The target is a glycosyltransferase from Enterococcus, a sugar-transferring enzyme, and the sequence used here may represent just one domain of it.

Target sequence: MNILKSNTVTILLSTYNGEKYLVEQIESLIAQKDVEVNILVRDDGSTDATKKILSKYEKFGLIKWYTGKKLGPA

The starting design is an 81-residue minibinder: MFIFIYFRPEIGEDGDLYLRVRFKSTDKGYINEIIIKSKSPSLAIKMLEVLYKLGKKQNPFKKSYFRKSFKEAKDELKSYQ

A model of the two together, with the target as the first chain:
Amino acid sequence: MNILKSNTVTILLSTYNGEKYLVEQIESLIAQKDVEVNILVRDDGSTDATKKILSKYEKFGLIKWYTGKKLGPA
Amino acid sequence: MFIFIYFRPEIGEDGDLYLRVRFKSTDKGYINEIIIKSKSPSLAIKMLEVLYKLGKKQNPFKKSYFRKSFKEAKDELKSYQ
Repeated sequence: MNILKSNTVTILLSTYNGEKYLVEQIESLIAQKDVEVNILVRDDGSTDATKKILSKYEKFGLIKWYTGKKLGPA
Repeated sequence: MFIFIYFRPEIGEDGDLYLRVRFKSTDKGYINEIIIKSKSPSLAIKMLEVLYKLGKKQNPFKKSYFRKSFKEAKDELKSYQ
């Protein structure tokens, strides 16, 4: 169980075929000063470059991600 | 292109603040979520403002509803302080 500290924010993000917007979403969230931002991304079965983008951010230690069901959140 | 649907704050059973943000792609009708979990109303408001600014940039669709949802969410988060 993670204890959420006062300067820490946890972000749960779902995405599907997000290659055109995902980078800007992640960059906007991690650019915040004086805030520890922890991002977990659920990919809902993307067929574009989304997983490649997520893997790049994970390699740099900026996010964690996993693939969920291909049906998306609805 | 995204159409932001709404911002919805709530207090979870664990006592933490949850800010739910939903939007959809007009290409596929897919509904995406961003959920911000924080113990701090001020941090949740900061993140709300980040997502609002991003949504204005990414969403050419009806901005008055988006703006109203933002204001209501911000006011509610302030009430938790």

The site consists of a target strand running from Asn7 to Tyr16, a helix bearing Glu24, Gln25, Ser28 and Leu29, and nearby residues such as Tyr21, Gln32 and Val35. The binder pairs its third strand with the target's strand and rests its first helix alongside.

Nothing here is measured in a lab: all structures and outcomes are computed predictions. Each trial makes swaps in the best binder so far, called the template, and is compared with it. Swapped residues always belong to the binder, and the partners they touch belong to the target.

Problem: Trial 1 makes N32K and S38Y in the binder's third strand. Asn32 grazes the target's Ser14, Thr15, Tyr16 and Pro73, while Ser38 brushes Thr8 and Val9. Are these swaps tolerated without loss of affinity?

Solution: No, predicted affinity falls, and the template stays. Lys32 makes a backbone hydrogen bond with Ser14 and a salt bridge with Asp44, but sits near the target's Arg42, whose like charge may offset the gain. Tyr38 only skims Val9.

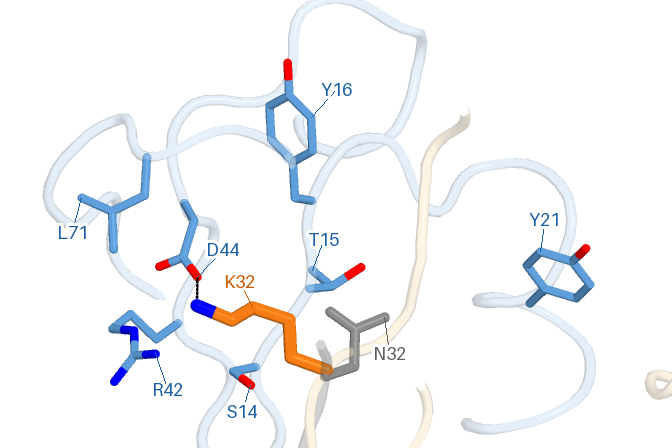
N32K near the target's Ser14, Arg42 and Asp44, with the old side chain in gray, the new one in orange and target residues in blue. Only one of the repeated predictions is pictured each time, with dashes for its possible hydrogen bonds; a bond that most other predictions lack is treated as absent in the text.

Problem: Trial 2 makes Y30R and L54P. The binder's Tyr30 lies against Thr15, Tyr16 and Asp44, hydrogen bonding to the aspartate, and its helical Leu54 rests on Glu24 and Gln25. What is the effect on affinity?

Solution: Predicted affinity decreases, so neither swap is kept. Arg30 holds on to Tyr16 alone, and Pro54 hardly reaches Glu24. Proline also tends to disrupt helices, which might explain why the binder's Lys46 loses its hold on Lys33 and Val35.

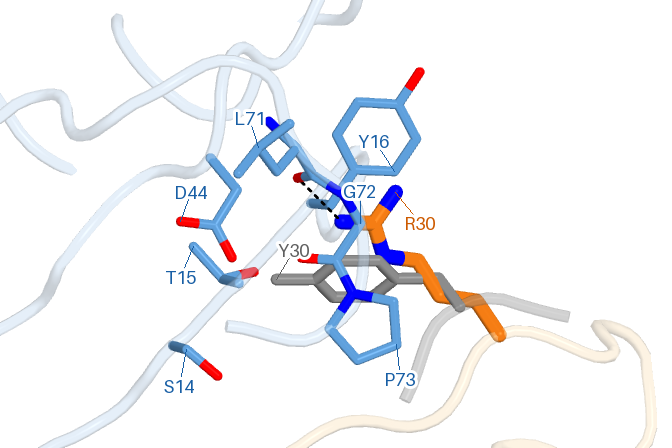
Y30R beside the target's Thr15, Tyr16 and Asp44.

Problem: Trial 3 makes E33D and L51K. The binder's Glu33 hydrogen bonds to Ser14 through its backbone, and Leu51, in the helix, lightly touches Leu29. Briefly, what happens to binding?

Solution: Predicted binding is greatly impaired, and the template stands. The variant cannot be placed reliably on the target, so there are no new contacts to read. A lysine's charge may be costly next to the greasy Leu29, though this trial cannot separate the swaps.

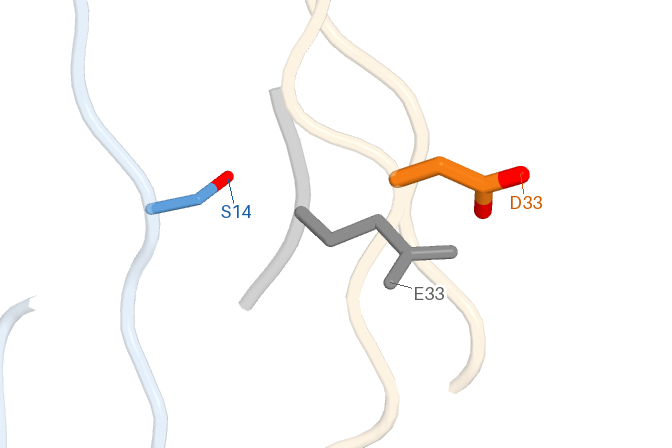
E33D near the target's Ser14, with the variant laid onto the template's pose.

Problem: Trial 4 makes I34M and K37L in the pairing strand. The binder's Ile34 sits against Leu13, while Lys37 both leans on Thr10 and pairs backbones with it. Were the binder to carry these swaps, how would it fare?

Solution: Likely worse than the template, by prediction, so both are dropped. Met34 spreads across Ile11, Leu13 and Leu29, and Leu37 keeps the Thr10 contacts. The contacts do not explain the decline, though isoleucine generally suits a strand better than methionine does.

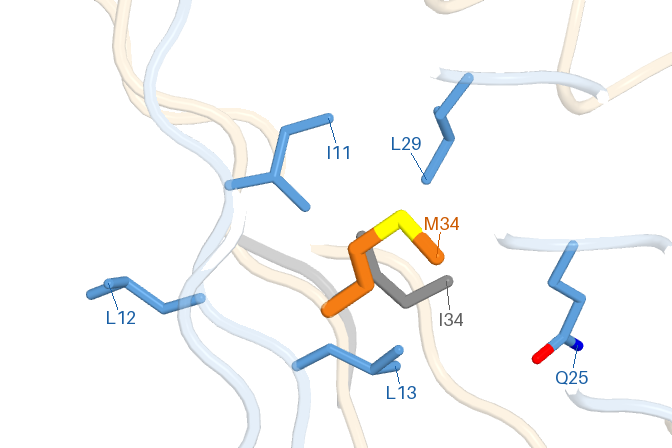
I34M among the target's Ile11, Leu13 and Leu29.

Problem: Trial 5 makes Y30V and L51W. The binder's Tyr30 meets Thr15, Tyr16 and Asp44, and Leu51 just reaches Leu29. By the best estimate, is binding strengthened, weakened or preserved?

Solution: Weakened, by this estimate, and the template is unchanged. Val30 retains only Tyr16. Trp51 reaches Leu13, Gln25 and Leu29, but the binder's Met47 loses Leu29, perhaps crowded out. Both replacements for Tyr30 give up its hydrogen bond, a possible shared cost.

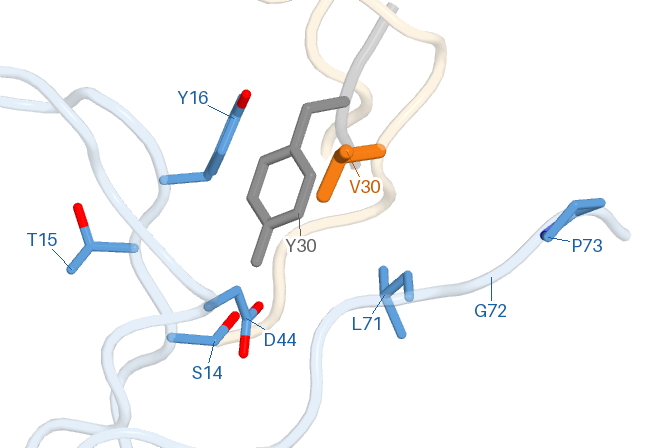
Y30V beside the target's Thr15, Tyr16 and Asp44.

Problem: Trial 6 makes I31T and L43Q. The binder's Ile31 has only a faint contact with Pro73, while Leu43, in the helix, nestles against Asn7, Val9 and Val35. Can the binder take these swaps without losing affinity?

Solution: No, some predicted affinity is lost, and neither swap carries forward. Thr31 brushes Ser14. Gln43 stays on both valines and hydrogen bonds to the Ser6 backbone, but the binder's Lys46 and Met47 lose Val35 and Val9, respectively. A polar amide may unsettle this hydrophobic patch.

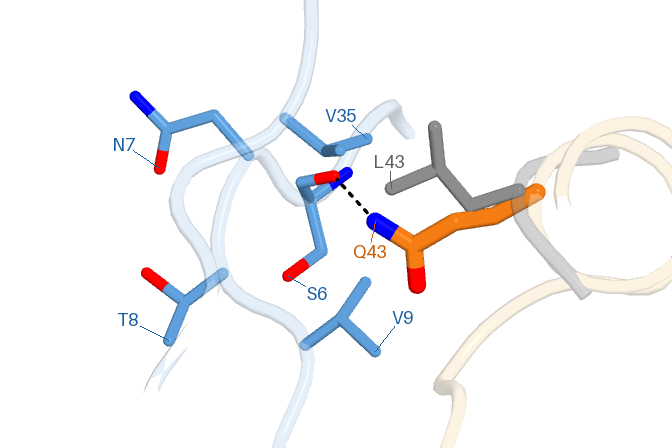
L43Q near the target's Ser6, Val9 and Val35.

Problem: Trial 7 makes F23H and I34L. Phe23, in the binder's second strand, has no lasting contact with the target, and Ile34 rests on Leu13. How does affinity respond?

Solution: Predicted affinity decreases sharply, so the template holds. His23 also stays clear of the target, Leu34 touches Ile11 and Leu13, and the binder's Phe2 loses Tyr21. These changes hardly explain so large a drop; either swap might disturb the binder's own fold.

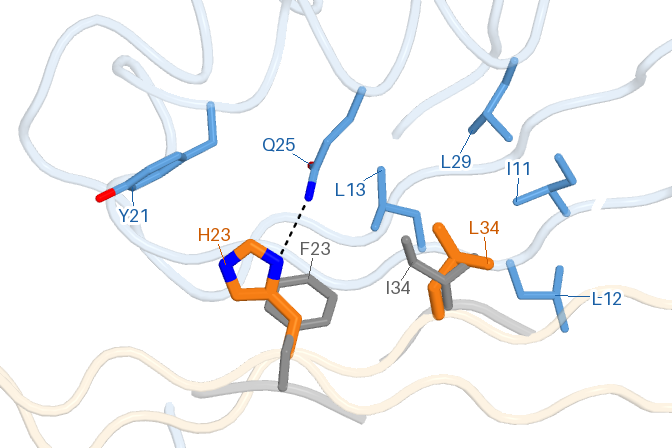
I34L and F23H, with the target's Ile11, Leu13 and Tyr21.

Problem: Trial 8 makes I36Q and K37H. The binder's Ile36 lies on Ile11, and Lys37 meets Thr10 through both backbone pairing and packing. In short, what becomes of binding?

Solution: It is severely impaired in the prediction, and both swaps are discarded. Gln36 touches Val9 and Ile11, while His37 keeps only the backbone pairing. The binder's Phe2 and Met47 lose Tyr21 and Leu29, respectively. A long polar side chain may fit poorly among these hydrophobic residues, but the histidine could contribute too.

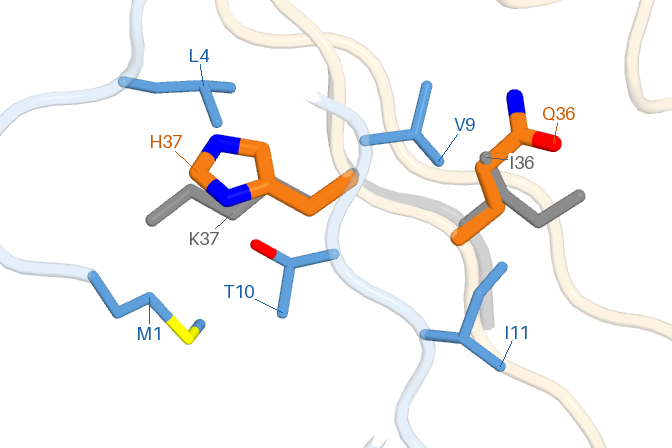
K37H and I36Q along the target's Val9, Thr10 and Ile11.

Problem: Trial 9 makes N32S and Q58W. The binder's Asn32 skims Ser14 through Tyr16 as well as Pro73, and Gln58, in the helix, hydrogen bonds to Glu24. How would this variant fare against the template?

Solution: Likely better, by prediction, and it becomes the template. Ser32 hydrogen bonds to Gln25 and the Ser14 backbone. Trp58 keeps a hydrogen bond to Glu24 and lays its rings against Tyr21, Glu24 and Gln25, while the binder's Tyr30 gains Gly18. A compact hydroxyl and a broad aromatic face both plausibly help.

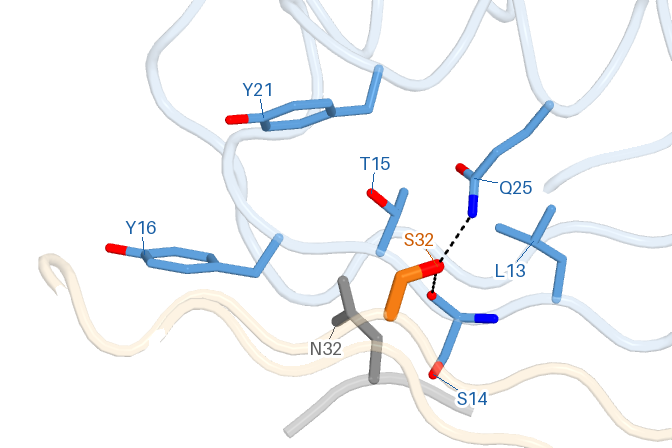
N32S near the target's Ser14, Thr15 and Gln25.

Problem: Trial 10 makes L51V and L54N in the binder's helix. Leu51 grazes Leu29, and Leu54 covers Glu24, Gln25 and Ser28. Do the swaps strengthen, weaken or preserve binding?

Solution: They are estimated to weaken it and are not kept. Val51 still grazes Leu29, but Asn54 retains only Ser28. Leucine probably covers the target's helix better, and both replacements are less inclined to form a helix.

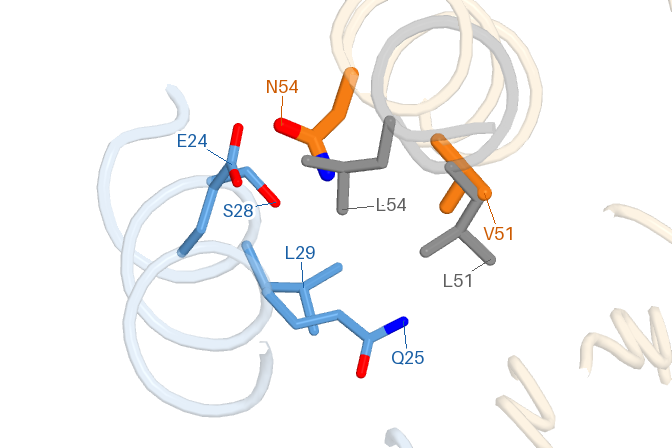
L54N and L51V facing the target's Glu24, Gln25, Ser28 and Leu29.

Problem: Trial 11 makes E33D and L43A. The binder's Glu33 bonds to Ser14 through its backbone, and Leu43 contacts Asn7, Val9 and Val35. Is this pair tolerated?

Solution: Yes, with predicted affinity about unchanged, so the template stays. Asp33 keeps the Ser14 bonds. Ala43 touches only Val35, but the binder's Ser38 and Met47 pick up Val9 and Val35, respectively, perhaps compensating. Tolerance of E33D here points toward L51K as the trouble in trial 3, although the templates differ.

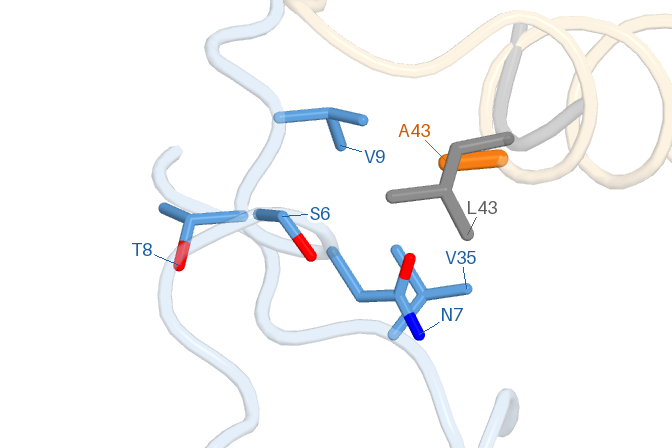
L43A near the target's Asn7, Val9 and Val35.

Problem: Trial 12 makes F2L and I35L. Phe2, in a binder loop, rests on Tyr21, while Ile35 pairs backbones with Leu12 and lies against it. What does this do to affinity?

Solution: Predicted affinity decreases, and the template remains. Both leucines keep the old contacts, yet the binder's Ser32 loses its Gln25 hydrogen bond and Trp58 loses Tyr21. Despite new contacts elsewhere, a small shift in the fit may be costing what trial 9 added.

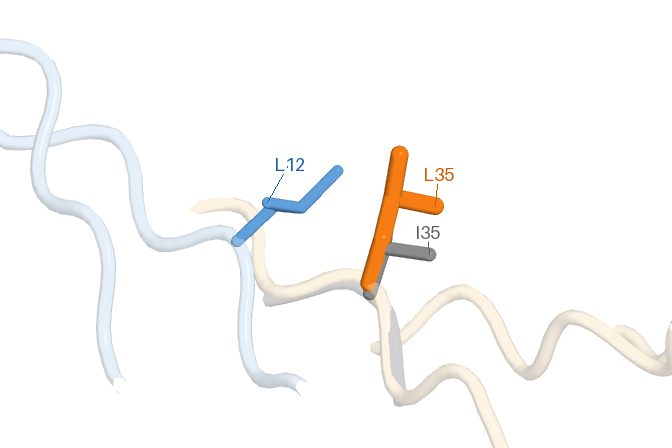
I35L next to the target's Leu12.

Problem: Trial 13 makes I3L and E33I. Ile3, in the binder's first strand, makes no consistent target contact, and Glu33 hydrogen bonds to Ser14 through its backbone. Briefly, what follows for binding?

Solution: Predicted binding improves, and both swaps join the template. Leu3 stays off the target, and Ile33 keeps the backbone pairing with Ser14 but drops the other hydrogen bond. The binder's Leu51 settles onto Leu29, while Ile35 loses its packing against Leu12. The contacts offer no clear explanation; isoleucine's preference for strands may steady the pairing.

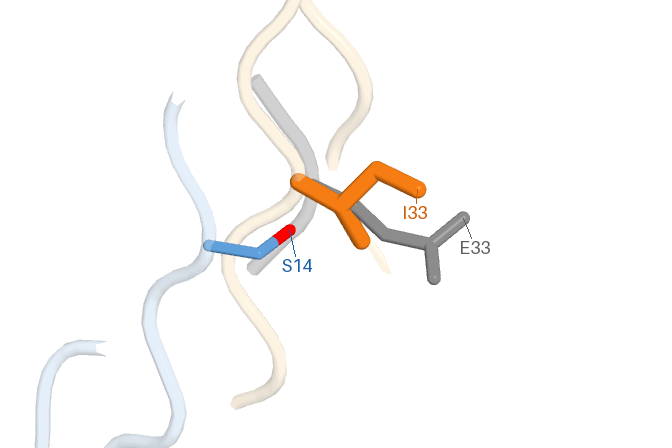
E33I next to the target's Ser14.

Problem: Trial 14 makes L43Q and W58R. The binder's Leu43 sits on Asn7, Val9 and Val35, while Trp58 covers Tyr21, Glu24 and Gln25 and hydrogen bonds to Glu24. How would the binder fare with these swaps?

Solution: Far worse than the template, by prediction, so neither is kept. Gln43 retains only Val9. Arg58 touches Tyr21 and forms a salt bridge with Glu24, but gives up Gln25, and the binder's Leu51 loses Leu29. The charge pair apparently cannot repay the lost packing.

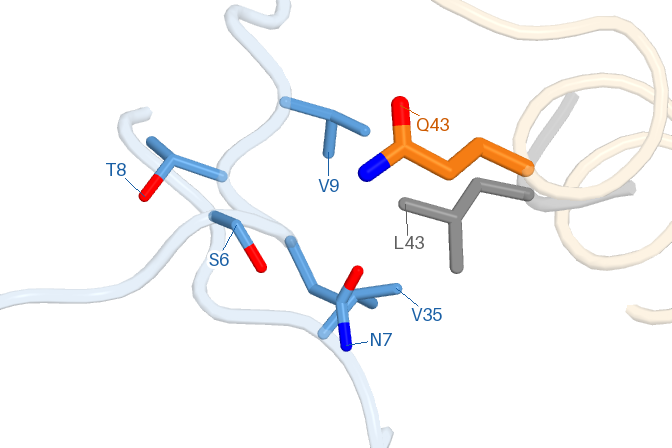
L43Q near the target's Asn7, Val9 and Val35.

Problem: Trial 15 makes I36T and K46G. The binder's Ile36 contacts Ile11, and Lys46, in the helix, lies along Gln32 and Val35. Is binding likely to be stronger, weaker or preserved?

Solution: Preserved, by this estimate, and the template is retained. Thr36 still meets Ile11, Gly46 scarcely reaches Gln32, and the binder's Ser38 gains Val9. Threonine, unlike the glutamine of trial 8, shares isoleucine's branching next to the backbone, which may suffice here. The Lys46 side chain appears dispensable.

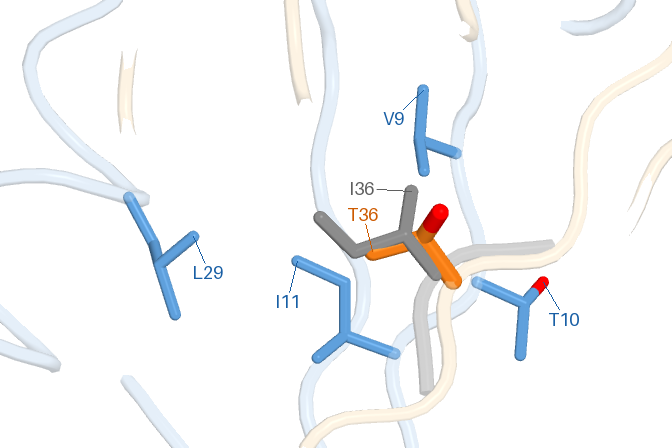
I36T near the target's Val9 and Ile11.

Problem: Trial 16 makes S32T and W58R. The binder's Ser32 hydrogen bonds to the Ser14 backbone and touches Thr15, while Trp58 spans Tyr21, Glu24 and Gln25. Does affinity survive these swaps?

Solution: No, predicted affinity falls steeply, and the template stands. Thr32 loses the hydrogen bond and only brushes its neighbors, perhaps hindered by its extra methyl. Arg58 again forms the Glu24 salt bridge and loses Gln25. Two large drops now share W58R, which implicates it without isolating it.

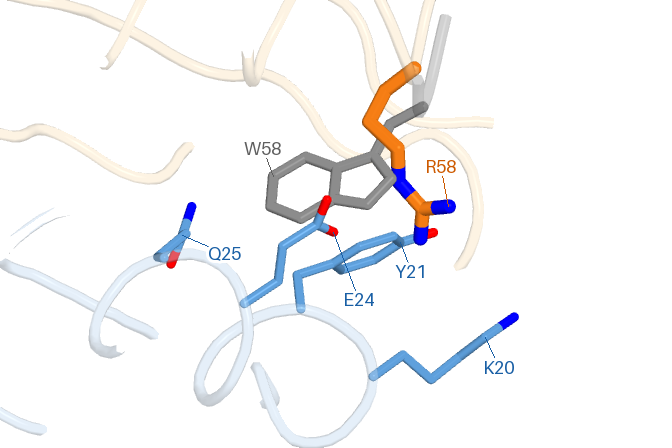
W58R facing the target's Tyr21, Glu24 and Gln25.

Problem: Trial 17 makes I31A and M47F. The binder's Ile31 now pairs backbones with Tyr16, and Met47, in the helix, touches Val9 and Gln32. What is the effect on affinity?

Solution: Predicted affinity increases, and this variant becomes the template. Ala31 keeps the pairing, and the binder's Ile33 regains a hydrogen bond to Ser14. Phe47 reaches Val9, Ile11, Leu29, Gln32, Val35 and Val37. Its ring filling this largely hydrophobic pocket is the likeliest reason, though the alanine may also contribute.

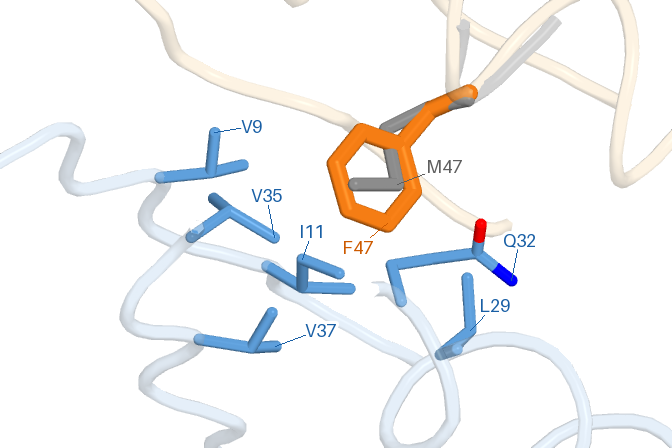
M47F among the target's Val9, Ile11, Leu29, Gln32, Val35 and Val37.

Problem: Trial 18 makes I34W and S38K. The binder's Ile34 sits against Leu13 and Gln25, and Ser38 lightly touches Val9. In brief, how does binding change?

Solution: Predicted binding is greatly impaired, and the template is kept. Trp34 now pairs with and leans on Leu12, formerly the partner of the binder's Ile35, and Lys38 has no stable contact. The binder's Tyr30 leaves Gly18, Tyr21 and Gln25 for Thr15 and Tyr16. The strand seems to slip out of register, possibly because tryptophan is too bulky for isoleucine's place.

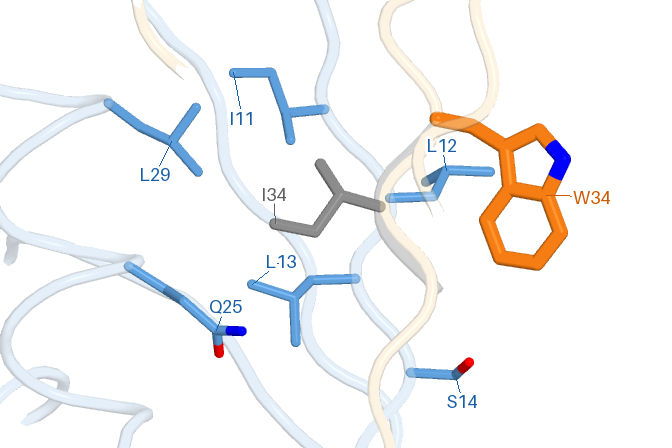
I34W near the target's Leu12, Leu13 and Gln25.

The best design overall comes from trial 17. It carries I3L, I31A, N32S, E33I, M47F and Q58W, has a confidently modelled interface, and is predicted to bind far better than the start.

Final sequence: MFLFIYFRPEIGEDGDLYLRVRFKSTDKGYASIIIIKSKSPSLAIKFLEVLYKLGKKWNPFKKSYFRKSFKEAKDELKSYQ

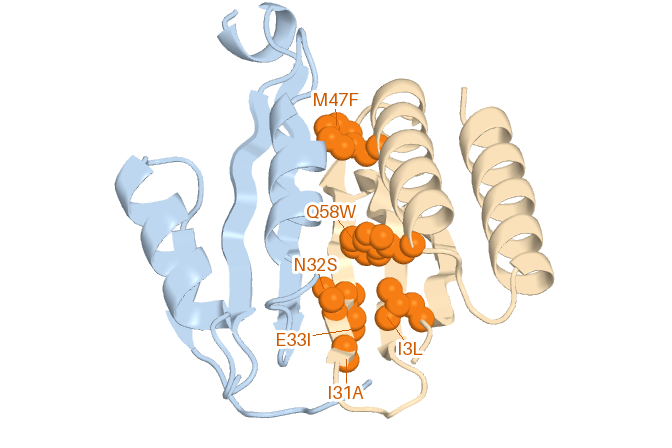
The final complex, with the target in pale blue, the binder in pale orange and side chains that differ from the start as orange spheres.

Against this target, the predictions favor a strand held in register, with binder positions 31, 33, 35 and 37 pairing backbones with the target's Tyr16, Ser14, Leu12 and Thr10. Along that binder strand they favor tyrosine at 30, a small hydrogen-bonding serine at 32, and branched side chains at 33 through 36. Ile34 looks especially worth keeping, since every variant replacing it fares worse.

On the binder's helix, they favor phenylalanine at 47 in the hydrophobic pocket, leucines at 51 and 54 against the target's helix, and tryptophan at 58 across the target's Tyr21, Glu24 and Gln25. Lys57 adds a salt bridge to the target's Glu24. Position 43 accepts leucine or alanine, and 46 seems forgiving.

The predictions argue against glutamine at binder positions 36 and 43, lysine at 51, proline or asparagine at 54, bulk at 34, and trading the tryptophan at 58 for a salt bridge. Because every swap is tested with a partner, each of these preferences remains an inference.